# Exploring a minibinder's interface with a Haloplanus enzyme

The target is a PEP-utilizing enzyme from Haloplanus, or possibly one domain of it.

Target sequence: MAEGFHYTGASIINGTSASTGRATGYAHCVEVDLPEGDRLRFEHIHGVENIQEGDIVVMPDLLPAMCEWVDDADGFVVYGEERLTGRGSTYARQLEIPAVIDCPDIQSKVSTGDVLTVDCNAQWVLIHDQETS

Its largely helical site mixes nonpolar and charged side chains. The binder has 88 residues and meets it mainly with strands.

Starting binder: NLEELIKKMFEVIAKFRKKYPSELLYPEEDEILYSIEGKKKKYVIWDYINENDEISLIVHENGKRKPKVFVFKKASDFAKKLLEILEN

In silico complex, binder last:
Amino acid sequence: MAEGFHYTGASIINGTSASTGRATGYAHCVEVDLPEGDRLRFEHIHGVENIQEGDIVVMPDLLPAMCEWVDDADGFVVYGEERLTGRGSTYARQLEIPAVIDCPDIQSKVSTGDVLTVDCNAQWVLIHDQETS
Amino acid sequence: NLEELIKKMFEVIAKFRKKYPSELLYPEEDEILYSIEGKKKKYVIWDYINENDEISLIVHENGKRKPKVFVFKKASDFAKKLLEILEN
């Protein structure tokens, strides 16, 4: 029997597609503890070790130290300042992982455990409303 | 000496990128992402200086999902491992 996500609607966050393809999975929002004015470093990012296979990782940037964990994901949302020539965009294309960037509003709208679709053809992230039990 | 380690890391990479077909993908002051064709296999490699002031070598073999990661305190050991990877 095929299992799927159950939801009643979706919210749209428009972005810029850095890669190709489409993936649906549970959001894993990395935690960021960055003092105002400081440069983002790996020591400021927490929770990457809890990424599960098939997740959609929501992150401010893709730092090289994160590689071993983010490779388990089926999709990326990069919400910090990212360009199509940036490291996260380039890495996603090389690994053929669907990725949408330029989504600054997503931080306030998504929590770990939400169901997301990253759709590079549509250039958006869908946040699926889920029924509570 | 961190500045010397960074310089030596990039010197090693430049030598190998001249010897093997390679494409520069993302350069920075202390990290570089590049593709490179070894003798038998193609790779995407991400080299950077980690928080312990060591060279980290992240190697994605074409067709494999998970990278292999190696860490070195000396550029000479980094060069030896990279040579081993590209020649096999």
């Amino acid at each position: 029997m095929a299992e799927g996500f159950h939801y009643t609607g979706a919210s749209i966050i428009n972005g810029t597609s850095a890669s190709t393809g489409r993936a649906t999975g549970y959001a894993h929002c990395v935690e960021v503890d960055l003092p105002e004015g400081d440069r983002l470093r790996f020591e400021h990012i927490h929770g990457v070790e809890n990424i599960q296979e098939g997740d959609i990782v929501v992150m401010p940037d893709l730092l090289p130290a994160m590689c071993e964990w983010v490779d388990d994901a089926d999709g990326f949302v990069v919400y910090g300042e990212e360009r199509l020539t940036g490291r996260g965009s380039t890495y996603a294309r090389q690994l053929e992982i669907p990725a949408v960037i330029d989504c600054p509003d997503i931080q306030s709208k998504v929590s770990t455990g939400d169901v997301l679709t990253v759709d590079c053809n549509a250039q958006w992230v869908l946040i699926h409303d889920q029924e509570t039990s | 000496n961190l500045e010397e380690l960074i310089k030596k890391m990039f010197e090693v990479i430049a030598k190998f990128r001249k010897k093997y077909p390679s494409e520069l993908l993302y350069p920075e002051e202390d990290e570089i992402l590049y593709s490179i064709e070894g003798k038998k296999k193609k790779y995407v490699i991400w080299d950077y200086i980690n928080e312990n002031d060591e060279i980290s070598l992240i190697v994605h073999e074409n067709g494999k999902r998970k990278p292999k990661v190696f860490v070195f305190k000396k550029a000479s050991d980094f060069a030896k491992k990279l040579l081993e990877i590209l020649e096999n």

All structures and binding outcomes here are computed predictions, not laboratory measurements. Each round swaps binder residues in the reference, the best design so far, and only improvements carry forward.

## The strands and neighboring loops

Q: Binder Y26 rests on target G86 and R87, I58 on target P64 and C67, and P67 grazes target E68 and D71. Is Y26G with I58Y and P67S a predicted improvement?

A: No, a large step backward. The binder cannot be placed reliably, and no single swap can be blamed.

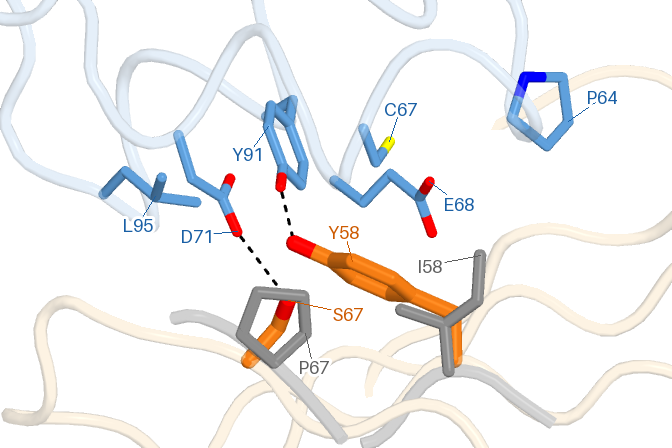
I58Y and P67S, with old side chains gray, new ones orange, and target residues including P64, C67 and D71 blue. The close-ups each come from a single predicted structure, whose polar contacts are dashed; some don't hold up in repeat predictions, and the text doesn't count them.

Q: Binder L25, E51 and V69 meet target Q94, F42 (faintly) and E68, respectively. Do L25W, E51T and V69L make a weaker or stronger partner?

A: Far weaker, the prediction suggests. No dependable arrangement emerges to explain why.

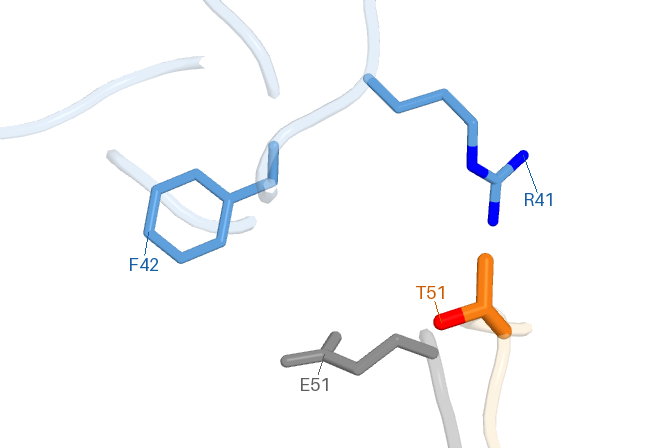
E51T, overlaid on the earlier pose, near target R41 and F42.

Q: Binder R65, in a loop, hydrogen-bonds to the backbone of target D71 and A73. Is R65A likely to hurt?

A: No, predicted binding stays about the same. Alanine only brushes target D71, while binder P67 settles against target C67. The arginine's bonds seem dispensable in this reference, which stays unchanged.

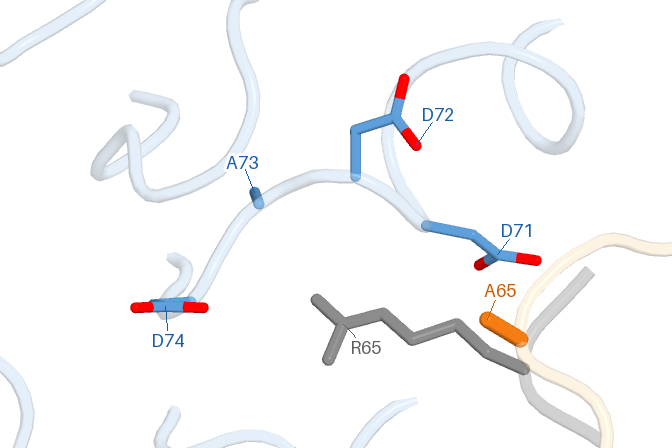
R65A beside target D71, D72 and A73.

Q: Binder E31 forms a salt bridge with target R87, E51 skims target F42, and R65 bonds to the target backbone. Does combining E31V, E51L and R65N help or hurt?

A: It hurts predicted binding greatly, leaving the placement uncertain. Losing the salt bridge is one plausible cause.

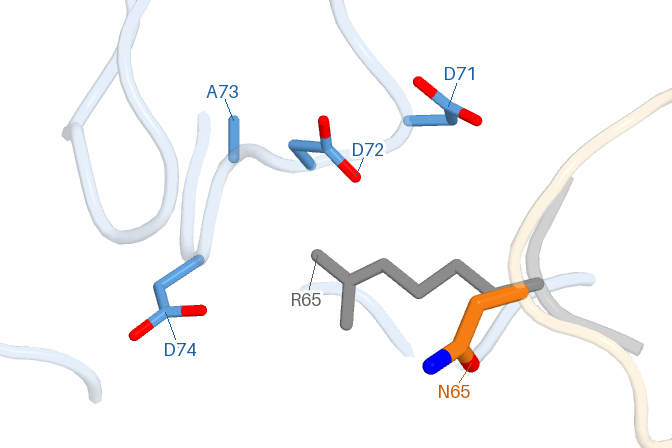
R65N beside target D71, D72 and A73.

Q: Binder Y26 covers target G86 and R87, Y48 covers target P64 and A65, and E51 grazes target F42. Is the Y26N, Y48H, E51R variant predicted to bind more strongly?

A: No, far more weakly, with no reliable complex. Shrinking two tyrosines may remove useful packing.

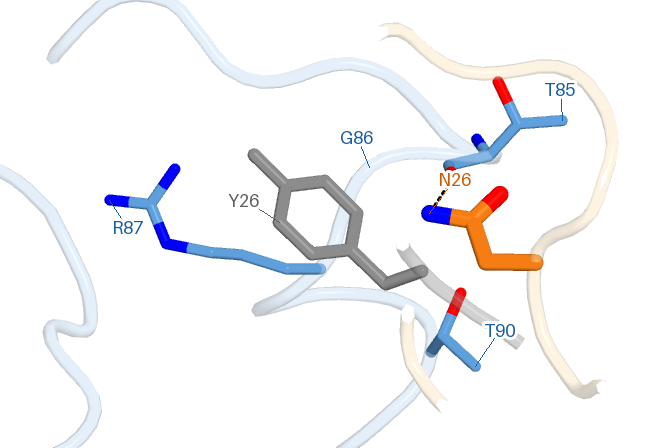
Y26N near target G86, R87 and T90.

Q: Binder Y26, on the first strand, lies against target G86 and R87. Is Y26D alone predicted to improve on the reference?

A: No, a step backward. Aspartate gains a salt bridge to target R83, bonds to the backbone of target R87 and still touches that residue. These polar contacts apparently cannot replace a broad aromatic ring.

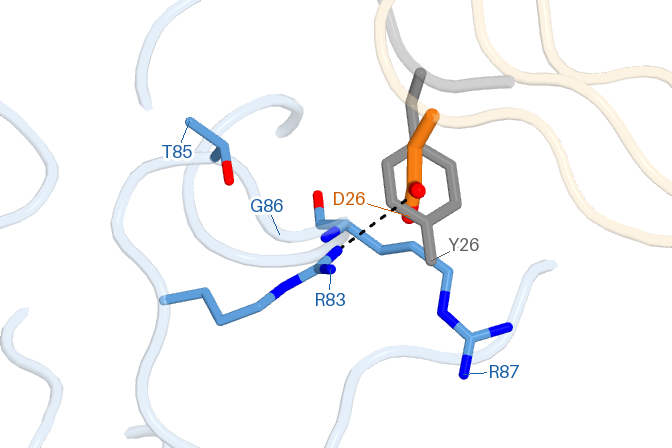
Y26D with target R83, G86 and R87.

Q: Binder L33 sits on target T90, and Y48 on target P64 and A65. Do L33R and Y48F make a weaker or stronger partner?

A: Much weaker in the prediction, with no trustworthy placement. Burying a charge may be costly, though the lost tyrosine hydroxyl could also matter.

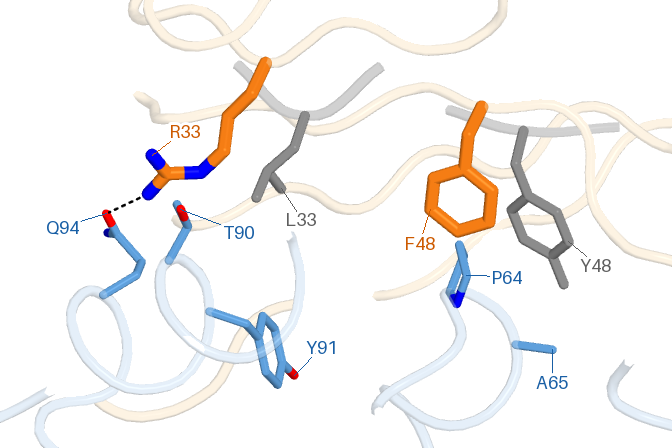
Y48F and L33R with target P64, A65, T90 and Y91.

Q: Binder P67, in a loop, lightly contacts target E68 and D71. Is P67S alone likely to hurt?

A: No, the predicted interaction is about equal, so proline stays. Serine adds hydrogen bonds to target D71, perhaps merely replacing bonds to water. The first round's loss therefore probably involves Y26G, I58Y or both.

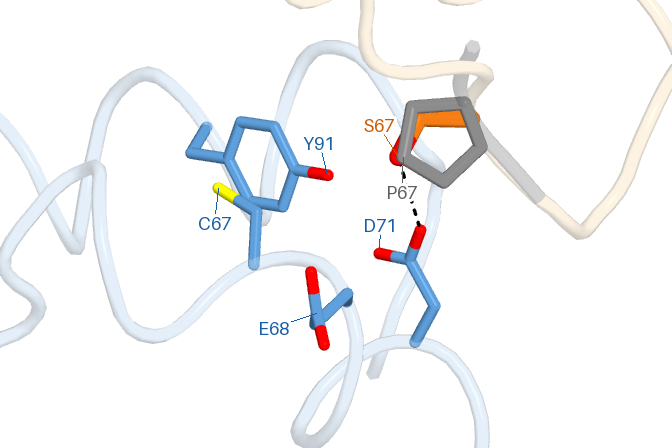
P67S near target C67, E68 and D71.

## Around target R87, T90 and Q94

Q: Binder E28, on the first strand, has no lasting target contact. Is E28D predicted to strengthen binding?

A: Yes, and it enters the reference. The shorter aspartate has no lasting contact either, so the contacts do not explain the gain.

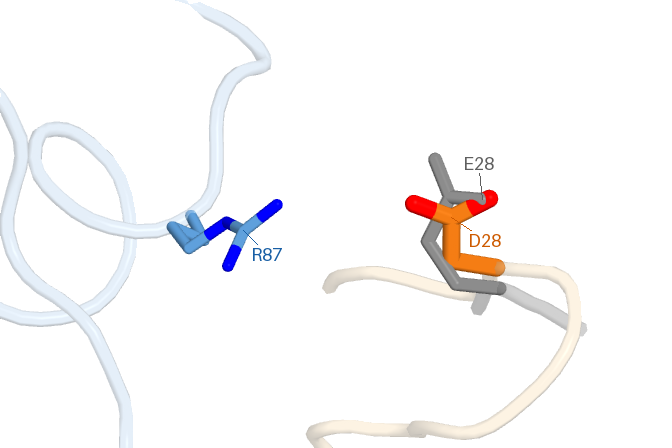
E28D with target R87.

Q: Binder L33, on the second strand, touches target T90, while A79, in the second helix, has no steady target partner. Does L33F with A79G help or hurt?

A: It helps predicted binding, and both swaps carry forward. Phenylalanine spans target T90, Y91 and Q94. Binder K66 shifts its salt bridge from target D72 to D71, and binder W46 leaves target L62. The ring's wider coverage may explain the gain, but A79G could contribute.

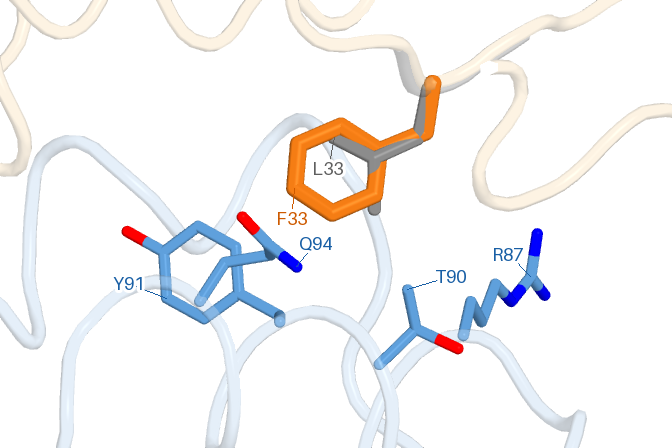
L33F with target T90, Y91 and Q94.

Q: Binder E31 pairs with target R87, E51 skims target R41 through E43, and K64 brushes target L95. Are E31R, E51D and K64D together a predicted improvement?

A: No, a major step backward, without a dependable complex. Arginine at binder position 31 would plausibly repel target R87, though its effect is not isolated.

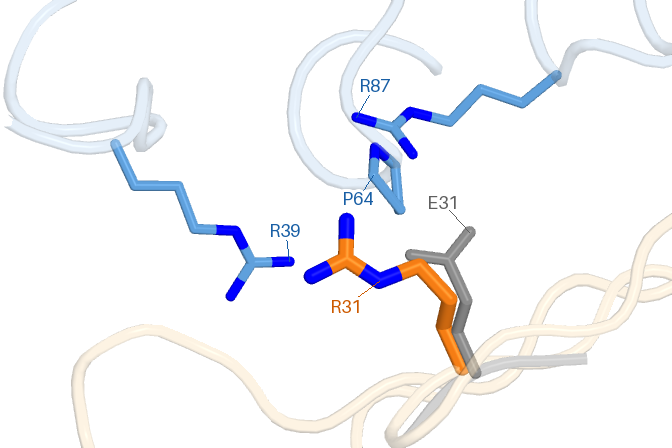
E31R with target R39, P64 and R87.

Q: Binder L25 rests on target Q94, which binder V44 just reaches, and P67 lies against target C67 and E68. Do L25M, V44I and P67A make a weaker or stronger partner?

A: Weaker, as modelled. Methionine adds contact with target T90, isoleucine meets target Q94 and L95, and alanine's backbone bonds to target D71. Binder R65 loses its bond to that aspartate, so a rearranged loop may outweigh the added packing.

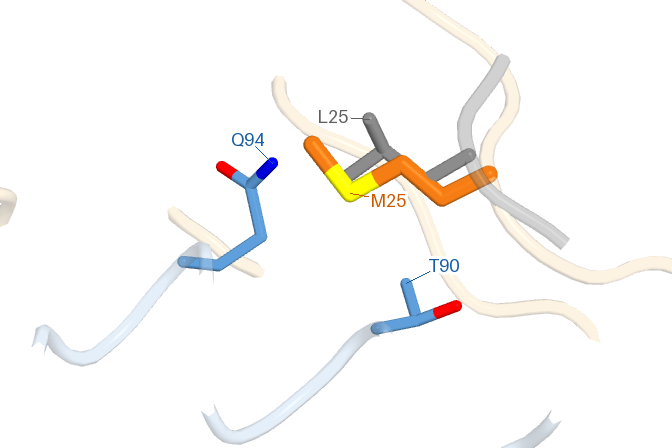
L25M beside target T90 and Q94.

Q: On the binder's strands, V44 grazes target Q94, while P27 and V71 make no steady target contact. Are P27E, V44I and V71S likely to hurt?

A: No, they are predicted to help, and all three join the reference. Isoleucine sits against target Q94, binder W46 regains target L62, and binder R65 adds a bond to the backbone of target V70. The larger side chain may fill a gap, but the other swaps, still without steady contacts, could act indirectly.

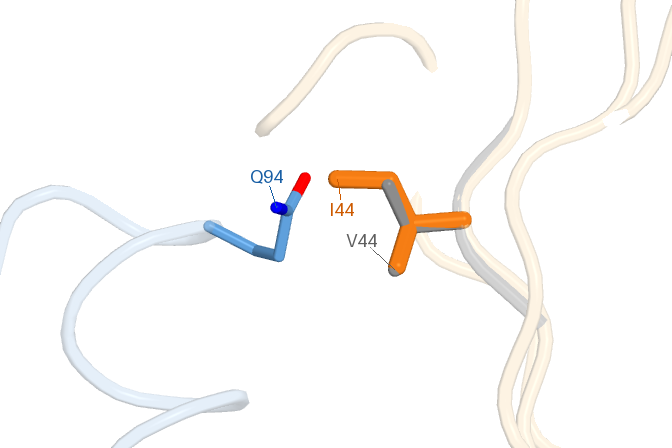
V44I beside target Q94.

## The loop facing target D71

Q: Binder E31 pairs with target R87, R65 bonds to the backbone of target V70, D71 and A73, and V69 touches target E68. Does combining E31V, R65P and V69M help or hurt?

A: It hurts predicted binding badly. Methionine still touches target E68, but the salt bridge and arginine's bonds vanish, as does the bond from binder H60 to target Y91. Valine and proline offer no polar side chains, which probably contributes.

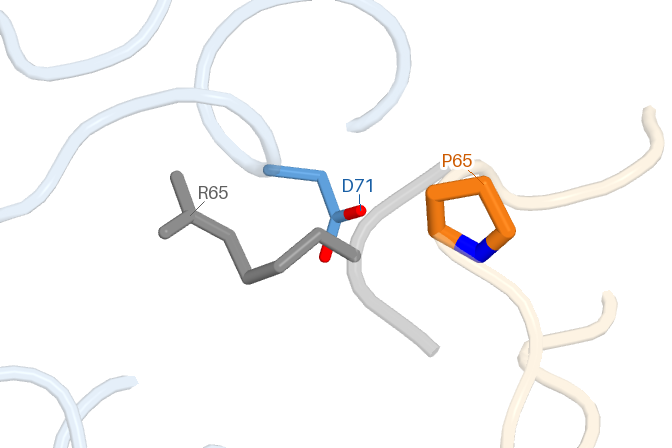
R65P near target D71, with the old binder overlaid on the new pose.

Q: Binder I58 lies on target P64 and C67, while R65, besides its hydrogen bonds, leans on target D71, L95 and I97. Is the I58Y, R65K variant predicted to bind more strongly?

A: No, much more weakly. Lysine holds no steady contact. Tyrosine leaves target P64 and bonds to target D71 and Y91, while binder H60 loses that same Y91. The bulky ring may be displacing its neighbors.

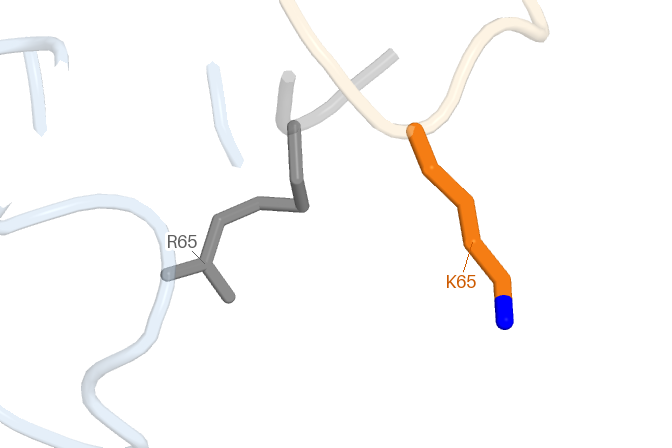
R65K, with the old binder overlaid on the new pose and no target residue near enough to draw.

Q: Binder R65 engages the target backbone along with target L95 and I97. Is R65D alone a predicted improvement?

A: No, a large step backward. Aspartate scarcely reaches target D71, and binder I44 loses target Q94. Since alanine is tolerated in the starting design, repulsion from acidic target D71 and D72 is a likely cause, though arginine may also matter more in this reference.

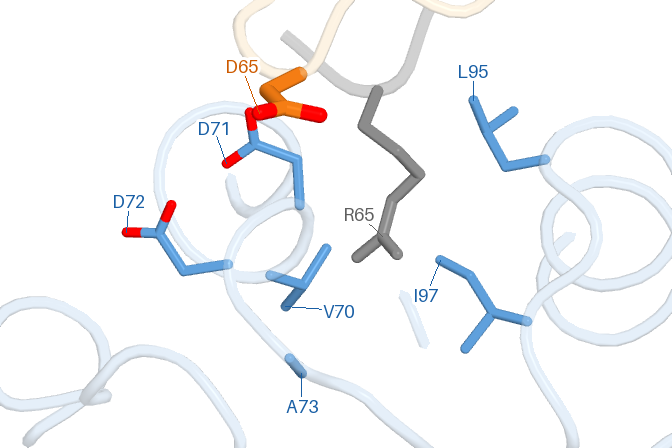
R65D with target D71, D72, L95 and I97.

## The whole interface

The best design carries P27E, E28D, L33F, V44I, V71S and A79G. It is predicted to be far better than the start, with a confidently modelled interface.

Final binder: NLEELIKKMFEVIAKFRKKYPSELLYEDEDEIFYSIEGKKKKYIIWDYINENDEISLIVHENGKRKPKVFSFKKASDFGKKLLEILEN

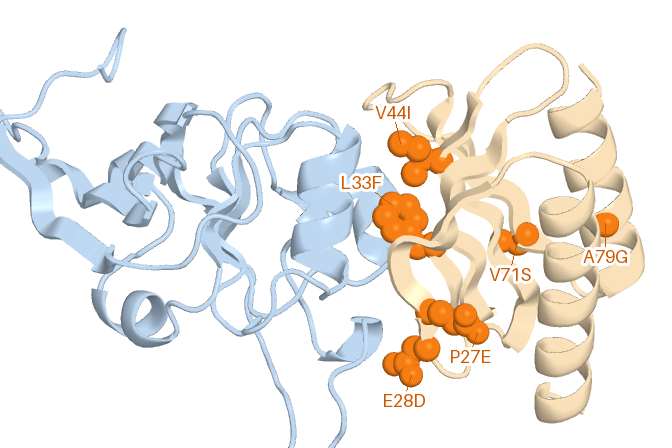
The final complex, with the target pale blue, the binder pale orange and changed side chains as orange spheres.

The predictions favor an aromatic and nonpolar binder face. Binder W46, Y48 and I58 surround target P64, while binder L25, F33 and I44 gather around target Q94, although neither F33 nor I44 is tested alone. Beside target G86 and R87, tyrosine is preferred at binder position 26.

Around that face, the favored design pairs acidic binder E31 with target R87 and hydrogen-bonds binder H60 to target Y91. Basic binder R65 and K66 face the target's acidic D71 loop.

The clearest things to avoid are aspartates at binder positions 26 and 65. With less certainty, because the swaps come in groups, the predictions also disfavor removing the acid at binder position 31, a charge at 33, and tyrosine at 58.